# Reading a Binder Interface on the Mce Protein of Mycobacterium simiae

A leucine on a target helix is the first thing to find at this site. It is an oily side chain in a region that also offers lysines, acids and exposed strand backbone. The target is the Mce protein from Mycobacterium simiae, possibly one domain of it, and the binder is a 78-residue minibinder.

Target sequence: MIVAFVLLAGASWTGRVLYEDHCRSVAATEALQAARRYVGLLININAGKFVGKSDELLNGSTGDFHEMLGKADGKLRTLLASNDVVARGEVVEAAVKTAAPTRVVVLMFVDQSVRTRTSPEPTIERSRVMMVMRKVSGQWLASTVNLI

Starting binder sequence: QQQQLEQALEALAAELIRSPNIGYLNLLQTFMKMREAVEEAADDDEELEEELEEMALEILEKAYEEAVKEMAERRRRQ

Structure prediction before any mutation:
Amino acid sequence: MIVAFVLLAGASWTGRVLYEDHCRSVAATEALQAARRYVGLLININAGKFVGKSDELLNGSTGDFHEMLGKADGKLRTLLASNDVVARGEVVEAAVKTAAPTRVVVLMFVDQSVRTRTSPEPTIERSRVMMVMRKVSGQWLASTVNLI
Amino acid sequence: QQQQLEQALEALAAELIRSPNIGYLNLLQTFMKMREAVEEAADDDEELEEELEEMALEILEKAYEEAVKEMAERRRRQ
């Protein structure tokens, strides 16, 4: 009786651990892909072609970050457009720092080059981005974006 | 005081002017820092917060135009 009870408890514990590990692994993979796409919206800017991507920026965000973007994005885009800013960027490396079923912290190294009307020869600048992704209604959305 | 807030916002704008990169992400990061200061100064007063945010955006606009000029001058020297 005691041996059977211990074996059942052990099997149940092992099954729970495997399931939770699977959930974290899926979350990490999905959130990382979403984070790479989202930061791409932030680092690839052509002032004349940026209008359609405003909805993508807002729809890809959640929480206080989303509310702040809703207030500021239009004015920030206007500032870039007034100076004919064109930015191109790519994610050089990305890694998951922590993962939970509905919250993942992603660290990304991005290269970005910026040119303007008066500065036509860009230089490449590398930045570190920390992004917190949260799963909301089946979608991974950015809740925090910081340069670190 | 509002005058202290304005000085803090101008200090953040000066960091942007000296930045090696003035893309959308850098501009957004600067505004996010400004907004944190505005939220503390507004202390849950939504109408005051909106007023202070508009002040912050005006400061940011002037700084960004200076940042563009500074970037152009830096690249000419290189």

That leucine is target Leu42, which the starting binder touches with Tyr24 and Leu25. Binder helix 2 lies over target Phe65, Met68 and Leu76, helix 3 runs past Lys71, Lys75 and Leu79, and the loop before helix 2 approaches Glu125.

Every structure and every effect on binding here comes from a prediction model's scoring of the interface, not from an experiment. Each mutant starts from the reference, the best design so far. A superior mutant becomes the reference with all its mutations; otherwise none is kept.

## 1. Tyr24, Leu25 and Leu60

What happens with p.Tyr24Asn, p.Leu25Ile and p.Leu60Val? In the reference, Tyr24 touches target Leu42, Ile45, Phe50, Leu57, Leu76 and Leu80 and hydrogen-bonds to Asp73. Leu25 touches Leu42 and Leu147, while Leu60 only grazes Leu76 and Leu79.

Result: the mutant is inferior by the score, and the reference stays. Asn24 hydrogen-bonds to Gln112 and the Leu42 backbone but touches only Ile45 and Leu80. Ile25 meets Ile43 and Leu147, and Val60 holds nothing steadily. A small polar side chain probably suits this oily patch poorly.

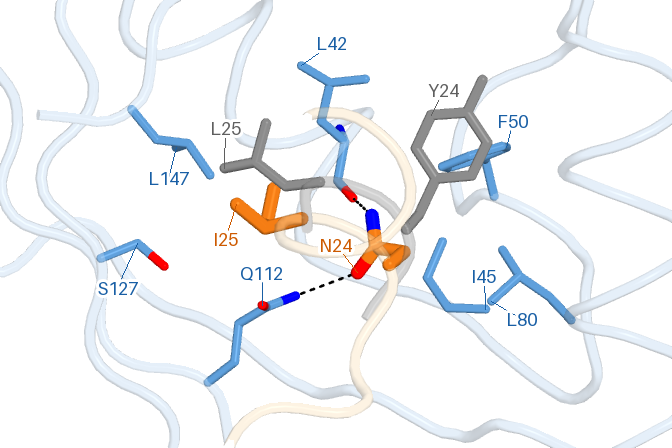
Close-up of p.Tyr24Asn and p.Leu25Ile, with the old side chains gray, the new ones orange and target residues such as Leu42, Phe50 and Gln112 blue. Only one of the repeated predictions is pictured each time, with dashes for its possible hydrogen bonds; some don't hold up in repeat predictions, and the text doesn't count them.

## 2. Leu27, Gln29 and Phe31

Can larger rings on helix 2 help? The mutations are p.Leu27Trp, p.Gln29Trp and p.Phe31Val. Leu27 touches target Leu76 and Leu79, Gln29 touches Asn146 and Leu147 and hydrogen-bonds to the Leu147 backbone, and Phe31 covers Met68 and Ala72.

Result: by the score, this mutant is far inferior, so nothing carries over. Trp27 keeps only Leu76, Trp29 loses the hydrogen bond, and Val31 keeps only Met68. The added bulk may be hard to accommodate here.

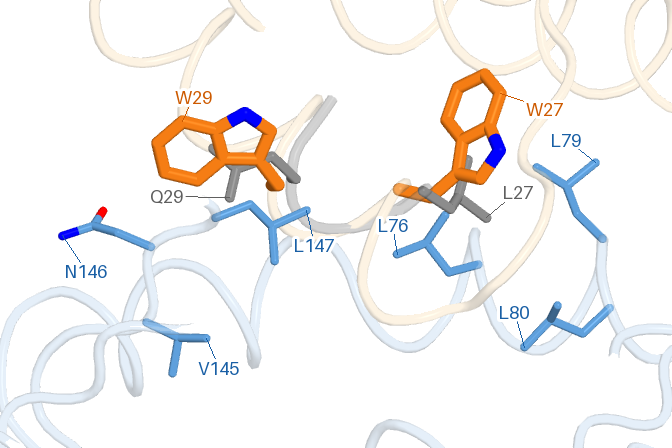
Close-up of p.Gln29Trp and p.Leu27Trp beside target Leu76, Leu79 and Leu147.

## 3. Gly23, Tyr24 and Arg75

How does the interface respond to p.Gly23Ser, p.Tyr24Leu and p.Arg75Gln? Gly23, in the loop, comes only marginally near target Gln112 and Val114. Tyr24 has the broad contacts described above. Arg75, on helix 3, hydrogen-bonds to Ser119 and to the backbone of Val114, Ser119 and Glu121.

Result: the mutant is superior by the score and becomes the reference, carrying Ser23, Leu24 and Gln75. Ser23 now hydrogen-bonds to Glu125, as does Asn26. Leu24 touches just Leu42, and Gln75 keeps its bond to the Glu121 backbone. New polar partners for Glu125 may help, but the three mutations are not separated.

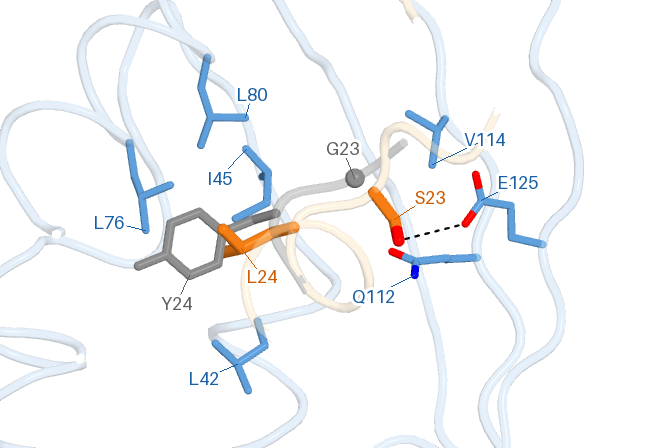
Close-up of p.Tyr24Leu and p.Gly23Ser near target Leu42, Gln112 and Glu125.

## 4. Ile22, Glu65 and Gln75

What do p.Ile22Val, p.Glu65Lys and p.Gln75Lys do together? Ile22 touches target Val114. Glu65 touches Leu79 and hydrogen-bonds to Asn83, and Gln75 works along Ser119 and Glu121.

Result: inferior by the score; the reference is unchanged. Lys75 gains hydrogen bonds to Thr123 and the Pro122 backbone, but Lys65 has no steady contact and Val22 is only marginally close to Val114. The losses at 65 probably outweigh the gains at 75.

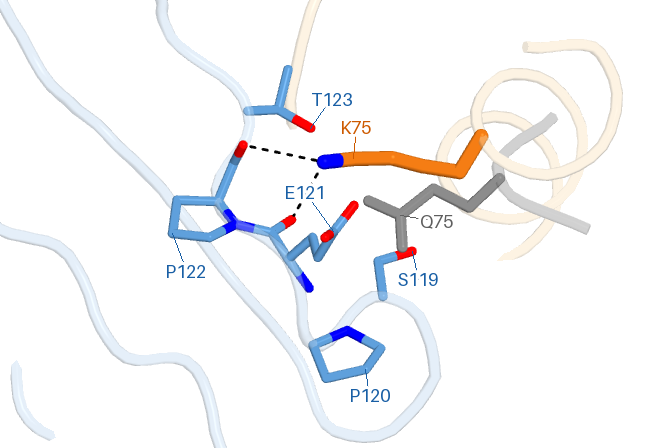
Close-up of p.Gln75Lys with target Ser119, Glu121 and Thr123.

## 5. Leu27, Gln29 and Phe31 again

Do other side chains suit these positions? Here they are p.Leu27Val, p.Gln29Arg and p.Phe31Met. In the current reference, Leu27 touches target Leu76, Gln29 touches Leu147 and bonds to its backbone, and Phe31 sits against Met68 and Ala72.

Result: this mutant too is inferior by the score and is set aside. Met31 adds Leu76, yet Val27 scarcely reaches that leucine and Arg29 loses its hydrogen bond. Valine's shorter side chain may explain part of the loss.

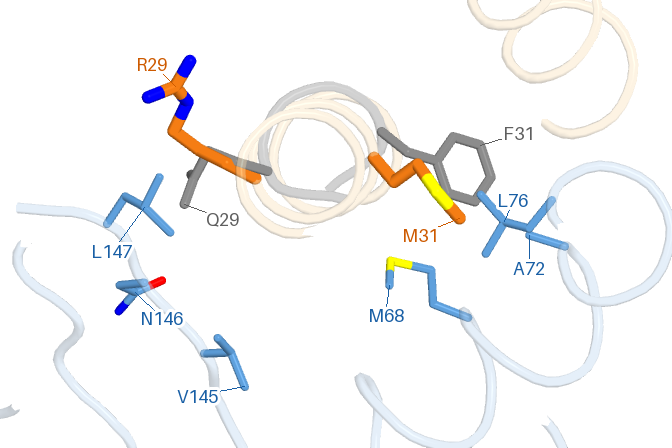
Close-up of p.Phe31Met and p.Gln29Arg near target Met68, Leu76 and Leu147.

## 6. Leu24, Leu27 and Leu28

What if three leucines change at once, through p.Leu24Phe, p.Leu27Trp and p.Leu28Met? Leu24 touches target Leu42, Leu27 touches Leu76, and Leu28 is buried among Phe65, Met68, Leu69 and Leu76.

Result: the score makes the mutant inferior, and the leucines remain. Phe24 reaches Leu42, Ile45, Leu57 and Leu76, Trp27 moves to Ala72 and Leu79, and Met28 gives up Leu69 and Leu76. Ser23 and Asn26 both lose their hydrogen bonds to Glu125, which perhaps offsets the wider oily contact.

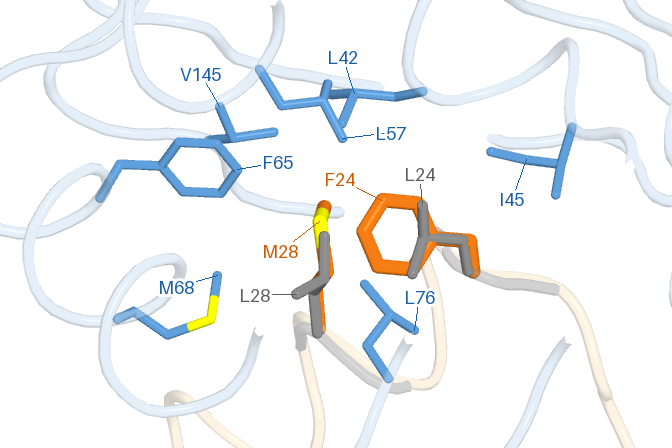
Close-up of p.Leu28Met and p.Leu24Phe among target Leu42, Phe65 and Leu76.

## 7. Arg35, Glu61 and Val68

Can p.Arg35Lys, p.Glu61Asp and p.Val68Arg be tolerated? Arg35 touches target Met68 but sits near Lys71, which has the same charge. Glu61 forms a salt bridge with Lys75 and touches Leu79, and Val68 touches Asn83.

Result: far inferior by the score, so the reference holds. Lys35 does gain a salt bridge with Glu67. Asp61, however, loses both its salt bridge and Leu79, and Arg68 hardly meets Ser82. Aspartate's shorter reach is a likely contributor.

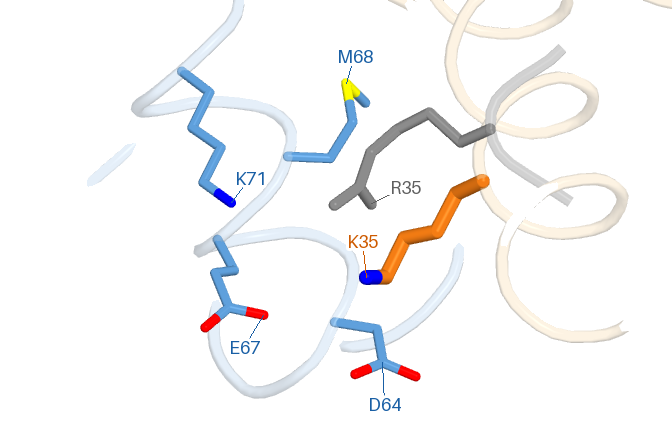
Close-up of p.Arg35Lys with target Asp64, Glu67 and Lys71.

## 8. Leu25, Glu61 and Glu65

How much depends on p.Leu25Met, p.Glu61Asn and p.Glu65Ala? Leu25 touches target Leu42, Ile43 and Leu147. Glu61 pairs with Lys75, and Glu65 serves Leu79 and Asn83.

Result: the mutant is far inferior by the score and is dropped. The model finds no placement it trusts, so new contacts cannot be read. Removing the charge opposite Lys75 may contribute.

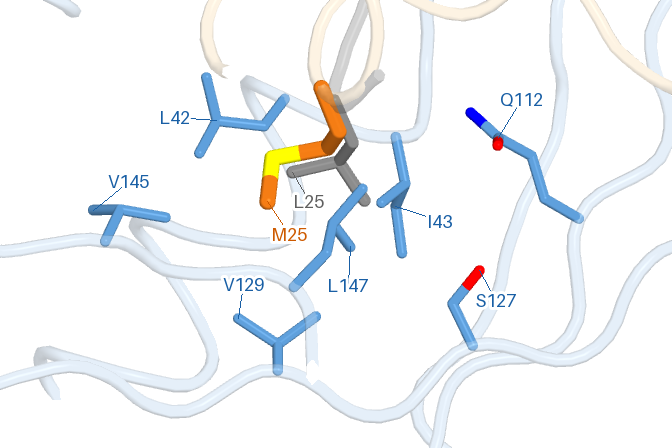
Close-up of p.Leu25Met near target Leu42, Ile43 and Leu147.

## 9. Leu25, Glu53 and Leu57

Will polar or minimal side chains serve in p.Leu25Asn, p.Glu53Gly and p.Leu57Lys? Leu25 has the oily neighbors just listed, Glu53 forms a salt bridge with target Lys71, and Leu57 touches Ala72 and Lys75.

Result: by the score, far inferior; no mutation is kept. Again the predicted placement is too uncertain to interpret. Lysine at 57 would probably be repelled by Lys75.

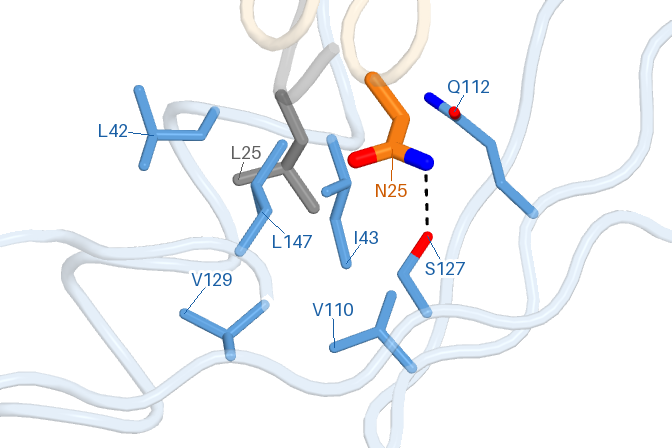
Close-up of p.Leu25Asn with target Leu42, Ile43 and Leu147.

## 10. Leu28, Glu53 and Val68

What follows from p.Leu28Thr, p.Glu53Val and p.Val68Phe? Leu28 touches target Phe65, Met68, Leu69 and Leu76, Glu53 pairs with Lys71, and Val68 touches Asn83.

Result: the reference survives, as this mutant is far inferior by the score. Phe68 gains Val85 and Thr116, but Thr28 loses Leu69 and Leu76, and Val53 has no steady contact. Uncharged valine cannot form the salt bridge to Lys71, a plausible part of the cost.

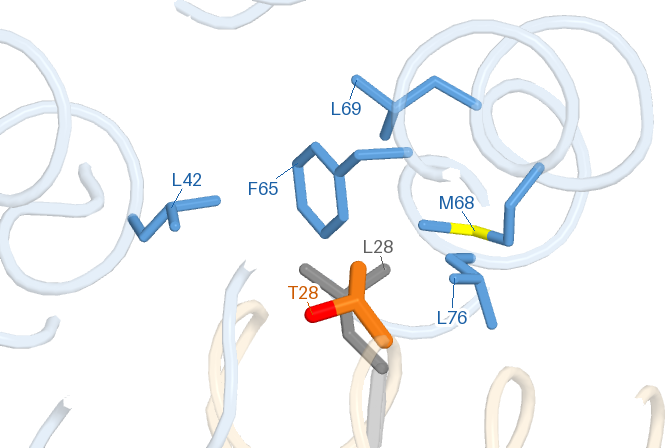
Close-up of p.Leu28Thr among target Phe65, Met68 and Leu76.

## 11. Gln29, Glu53 and Glu65

Do p.Gln29Ser, p.Glu53Asp and p.Glu65Phe preserve the interface? Gln29 hydrogen-bonds to the target Leu147 backbone, Glu53 pairs with Lys71, and Glu65 touches Leu79 and bonds to Asn83.

Result: inferior by the score, with no change of reference. Asp53 keeps its salt bridge, and Phe65 touches Leu79 and Ser82. The hydrogen bonds from 29 and 65 vanish, which may be what matters.

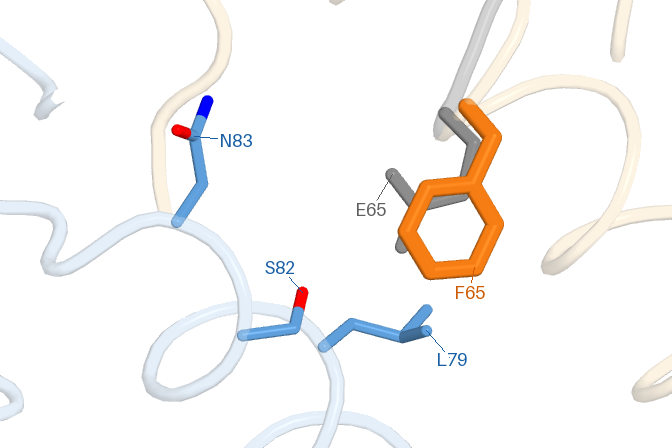
Close-up of p.Glu65Phe with target Leu79, Ser82 and Asn83.

## 12. Glu61, Tyr64 and Glu65

What if the acid moves along helix 3, as in p.Glu61Trp, p.Tyr64Glu and p.Glu65Gln? Glu61 pairs with target Lys75, Tyr64 touches Leu79, and Glu65 contacts Leu79 and Asn83.

Result: the mutant scores as far inferior, and the reference remains. Trp61 still touches Lys75 and Glu64 still touches Leu79, but Gln65 holds nothing steadily. Trp61 has no charge to pair with Lys75, a probable weakness.

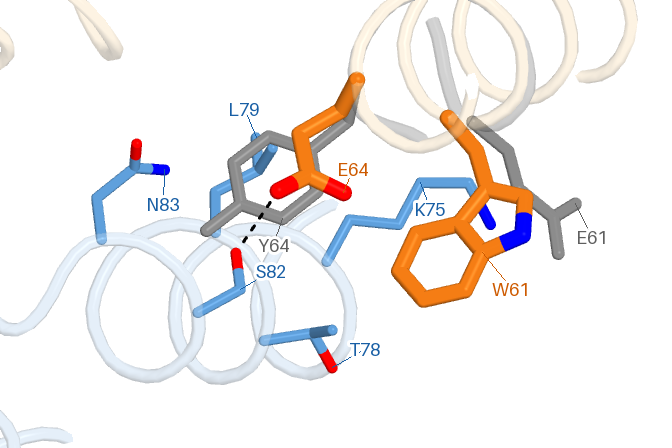
Close-up of p.Tyr64Glu and p.Glu61Trp near target Lys75, Leu79 and Asn83, with the old binder laid onto the new pose.

## 13. Asn26, Arg35 and Val68

Can smaller side chains do the work in p.Asn26Ser, p.Arg35Asn and p.Val68Ser? Asn26 hydrogen-bonds to target Glu125, Arg35 touches Met68, and Val68 touches Asn83.

Result: far inferior by the score; all three are discarded. Ser26 only skims Leu147, Asn35 finds no steady partner, and Ser68 has just a trace of contact with Asn83. Shorter side chains probably reach too little.

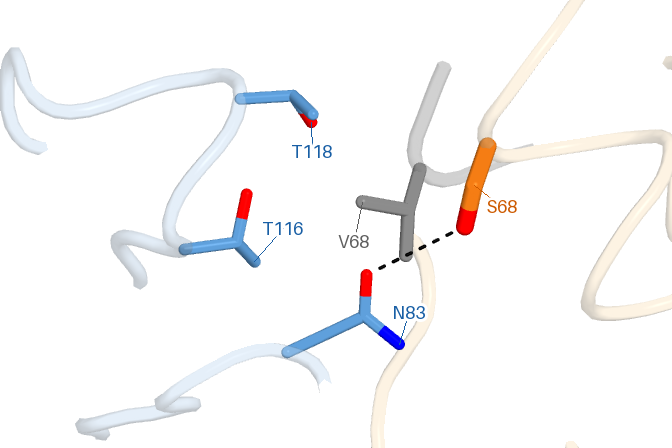
Close-up of p.Val68Ser with target Asn83, Thr116 and Thr118.

## 14. Leu27, Phe31 and Ala72

What is the effect of p.Leu27Glu, p.Phe31Leu and p.Ala72His? Leu27 touches target Leu76, and Phe31 touches Met68 and Ala72. Binder Ala72 touches Thr118, and its backbone hydrogen-bonds to Ser119.

Result: the score puts this mutant far behind as inferior, and the reference continues. No reliable placement emerges, so the contacts cannot explain it. A charged glutamate opposite Leu76 is one likely problem.

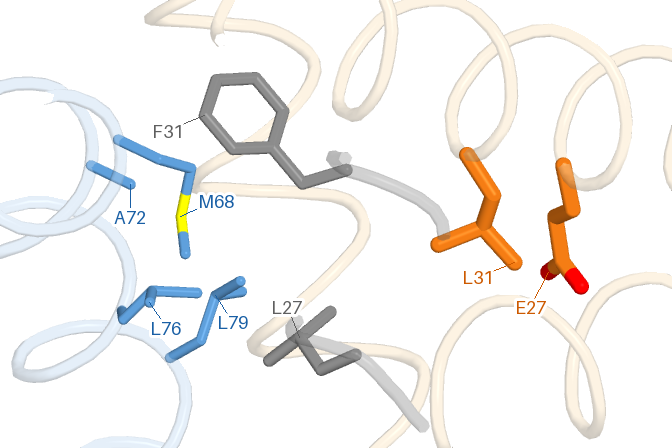
Close-up of p.Phe31Leu and p.Leu27Glu near target Met68, Ala72 and Leu76, with the variant laid onto the earlier design's pose.

## 15. Ile22, Leu25 and Glu65

Does more oily surface at 25 pay in p.Ile22Val, p.Leu25Phe and p.Glu65Pro? Ile22 touches target Val114, Leu25 touches Leu42, Ile43 and Leu147, and Glu65 touches Leu79 and bonds to Asn83.

Result: far inferior by the score, so the mutant goes no further. Phe25 adds Val39, Val129 and Val145, but Pro65 scarcely meets Asn83 and Asn26 loses Glu125. Proline commonly disrupts helices, which may matter within helix 3.

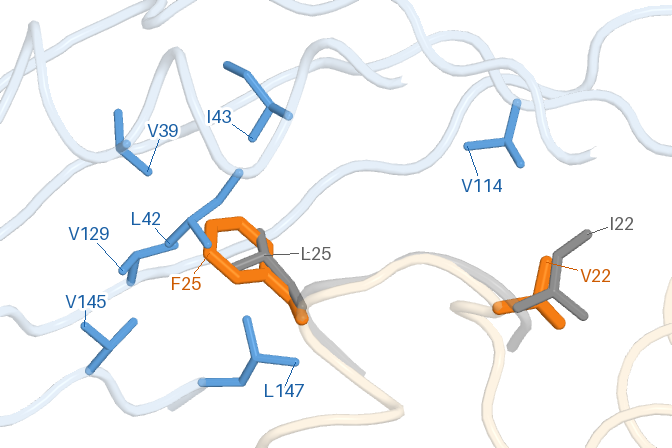
Close-up of p.Leu25Phe and p.Ile22Val near target Leu42, Val114 and Val145.

## 16. Leu24, Met32 and Ala37

What does restoring tyrosine do, with p.Leu24Tyr, p.Met32Gln and p.Ala37Val? Leu24 touches target Leu42, Met32 touches Phe65 and Met68, and Ala37 has no steady contact.

Result: the mutant is neither superior nor inferior by the score, roughly level, and the reference is retained. Tyr24 regains Ile45, Leu76, Leu80 and the Asp73 hydrogen bond. Gln32 bonds to the Val145 backbone, while Asn26 loses Glu125. Gains and losses seem to cancel.

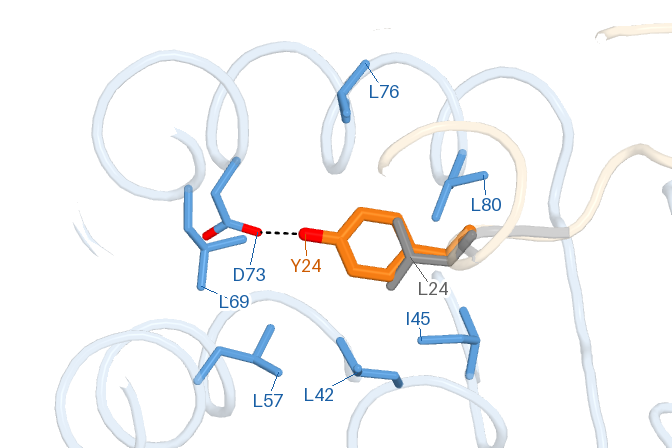
Close-up of p.Leu24Tyr with target Leu42, Asp73 and Leu76.

## 17. Leu28, Glu50 and Tyr64

How do p.Leu28Val, p.Glu50Asp and p.Tyr64Leu fare? Leu28 touches target Phe65, Met68, Leu69 and Leu76, Glu50 has no steady contact, and Tyr64 touches Leu79.

Result: far inferior by the score, leaving the reference in place. Leu64 keeps Leu79, but Val28 loses Leu69 and Leu76, and Ser23 and Asn26 lose Glu125. Valine's smaller size probably leaves the Leu28 site underfilled.

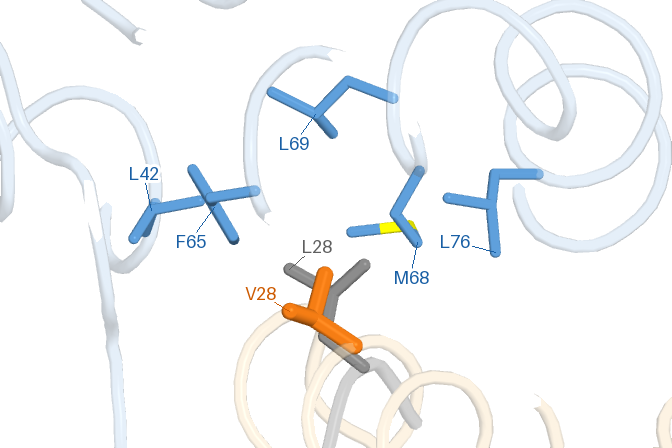
Close-up of p.Leu28Val with target Phe65, Leu69 and Leu76.

## 18. Leu25, Leu28 and Gln75

Would aromatic rings serve better in p.Leu25Trp and p.Leu28Tyr, alongside p.Gln75Asn? Leu25 and Leu28 have the oily contacts already described, and Gln75 bonds to the target Glu121 backbone.

Result: this mutant is far inferior by the score, and its mutations are not kept. Trp25 gains Val129 and Val145, and Tyr28 bonds to Asp73. Asn75 bonds instead to the Thr118 backbone, and Leu24 loses Leu42. The large rings may disturb their neighbors.

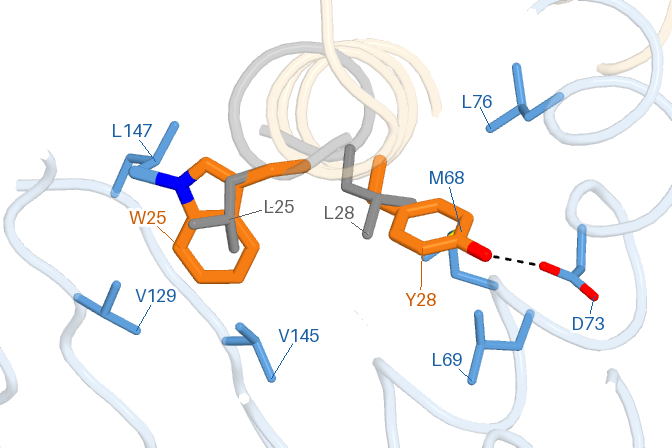
Close-up of p.Leu25Trp and p.Leu28Tyr near target Asp73, Leu76 and Val145.

## 19. Asn21, Ile22 and Met32

What do p.Asn21Thr, p.Ile22Pro and p.Met32Gly bring? Asn21 is only marginally close to target Glu125, Ile22 touches Val114, and Met32 touches Phe65 and Met68.

Result: superior by the score, so Thr21, Pro22 and Gly32 enter the reference. Thr21 touches Val114, Thr123 and Glu125 and hydrogen-bonds to Glu125. Pro22 and Gly32 make only slight contact, Ser23 loses its bond to Glu125, and Arg35 gains a salt bridge with Glu67. Threonine's mix of methyl and hydroxyl plausibly suits this spot, though no variant isolates it.

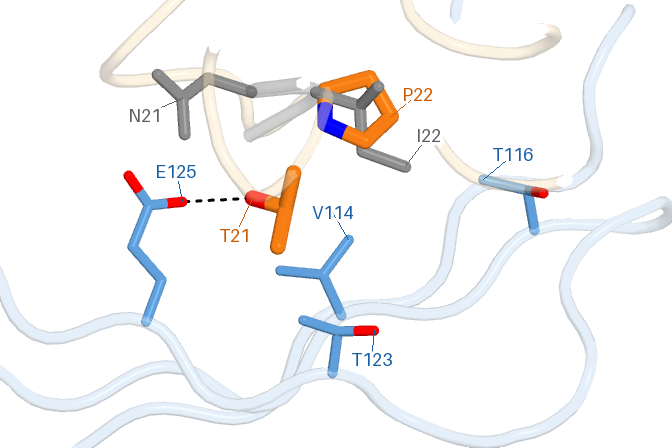
Close-up of p.Asn21Thr and p.Ile22Pro with target Val114, Thr123 and Glu125.

## The final design

This last reference is the best design overall, far superior to the start by the score, with a confidently predicted interface. It differs at Thr21, Pro22, Ser23, Leu24, Gly32 and Gln75.

Final binder sequence: QQQQLEQALEALAAELIRSPTPSLLNLLQTFGKMREAVEEAADDDEELEEELEEMALEILEKAYEEAVKEMAERQRRQ

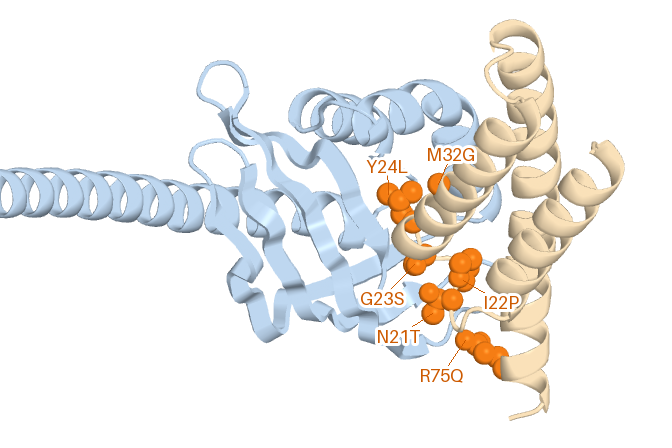
The whole final complex, with the target pale blue, the binder pale orange and the side chains that differ from the start as orange spheres.

## What this target wants from a binder

The predictions favor an oily helix 2 facing target Leu42, Phe65, Met68 and Leu76. Leucine is the best-supported choice at 25, 27 and 28: every replacement tried there sits in an inferior mutant, whether smaller, polar or aromatic, though always with other mutations. Phe31 follows the same pattern. Position 24 is looser, since leucine and tyrosine score about alike in their respective mutants, while asparagine appears in an inferior one.

Polar side chains matter at the edges. Gln29 serves the Leu147 backbone, Gln75 the Glu121 backbone, and Thr21 and Asn26 meet Glu125. On helix 3, the predictions favor glutamates at 53 and 61, facing Lys71 and Lys75, and at 65, beside Leu79 and Asn83. Keep Val68 small and oily, and avoid lysine at 57, near Lys75.

Contact alone is a poor guide. Met32 gives way to glycine in a superior mutant despite touching two target residues, and wider aromatic contact at 25 comes with far inferior scores. Because mutations always arrive in threes, these are preferences to test one at a time, not settled rules.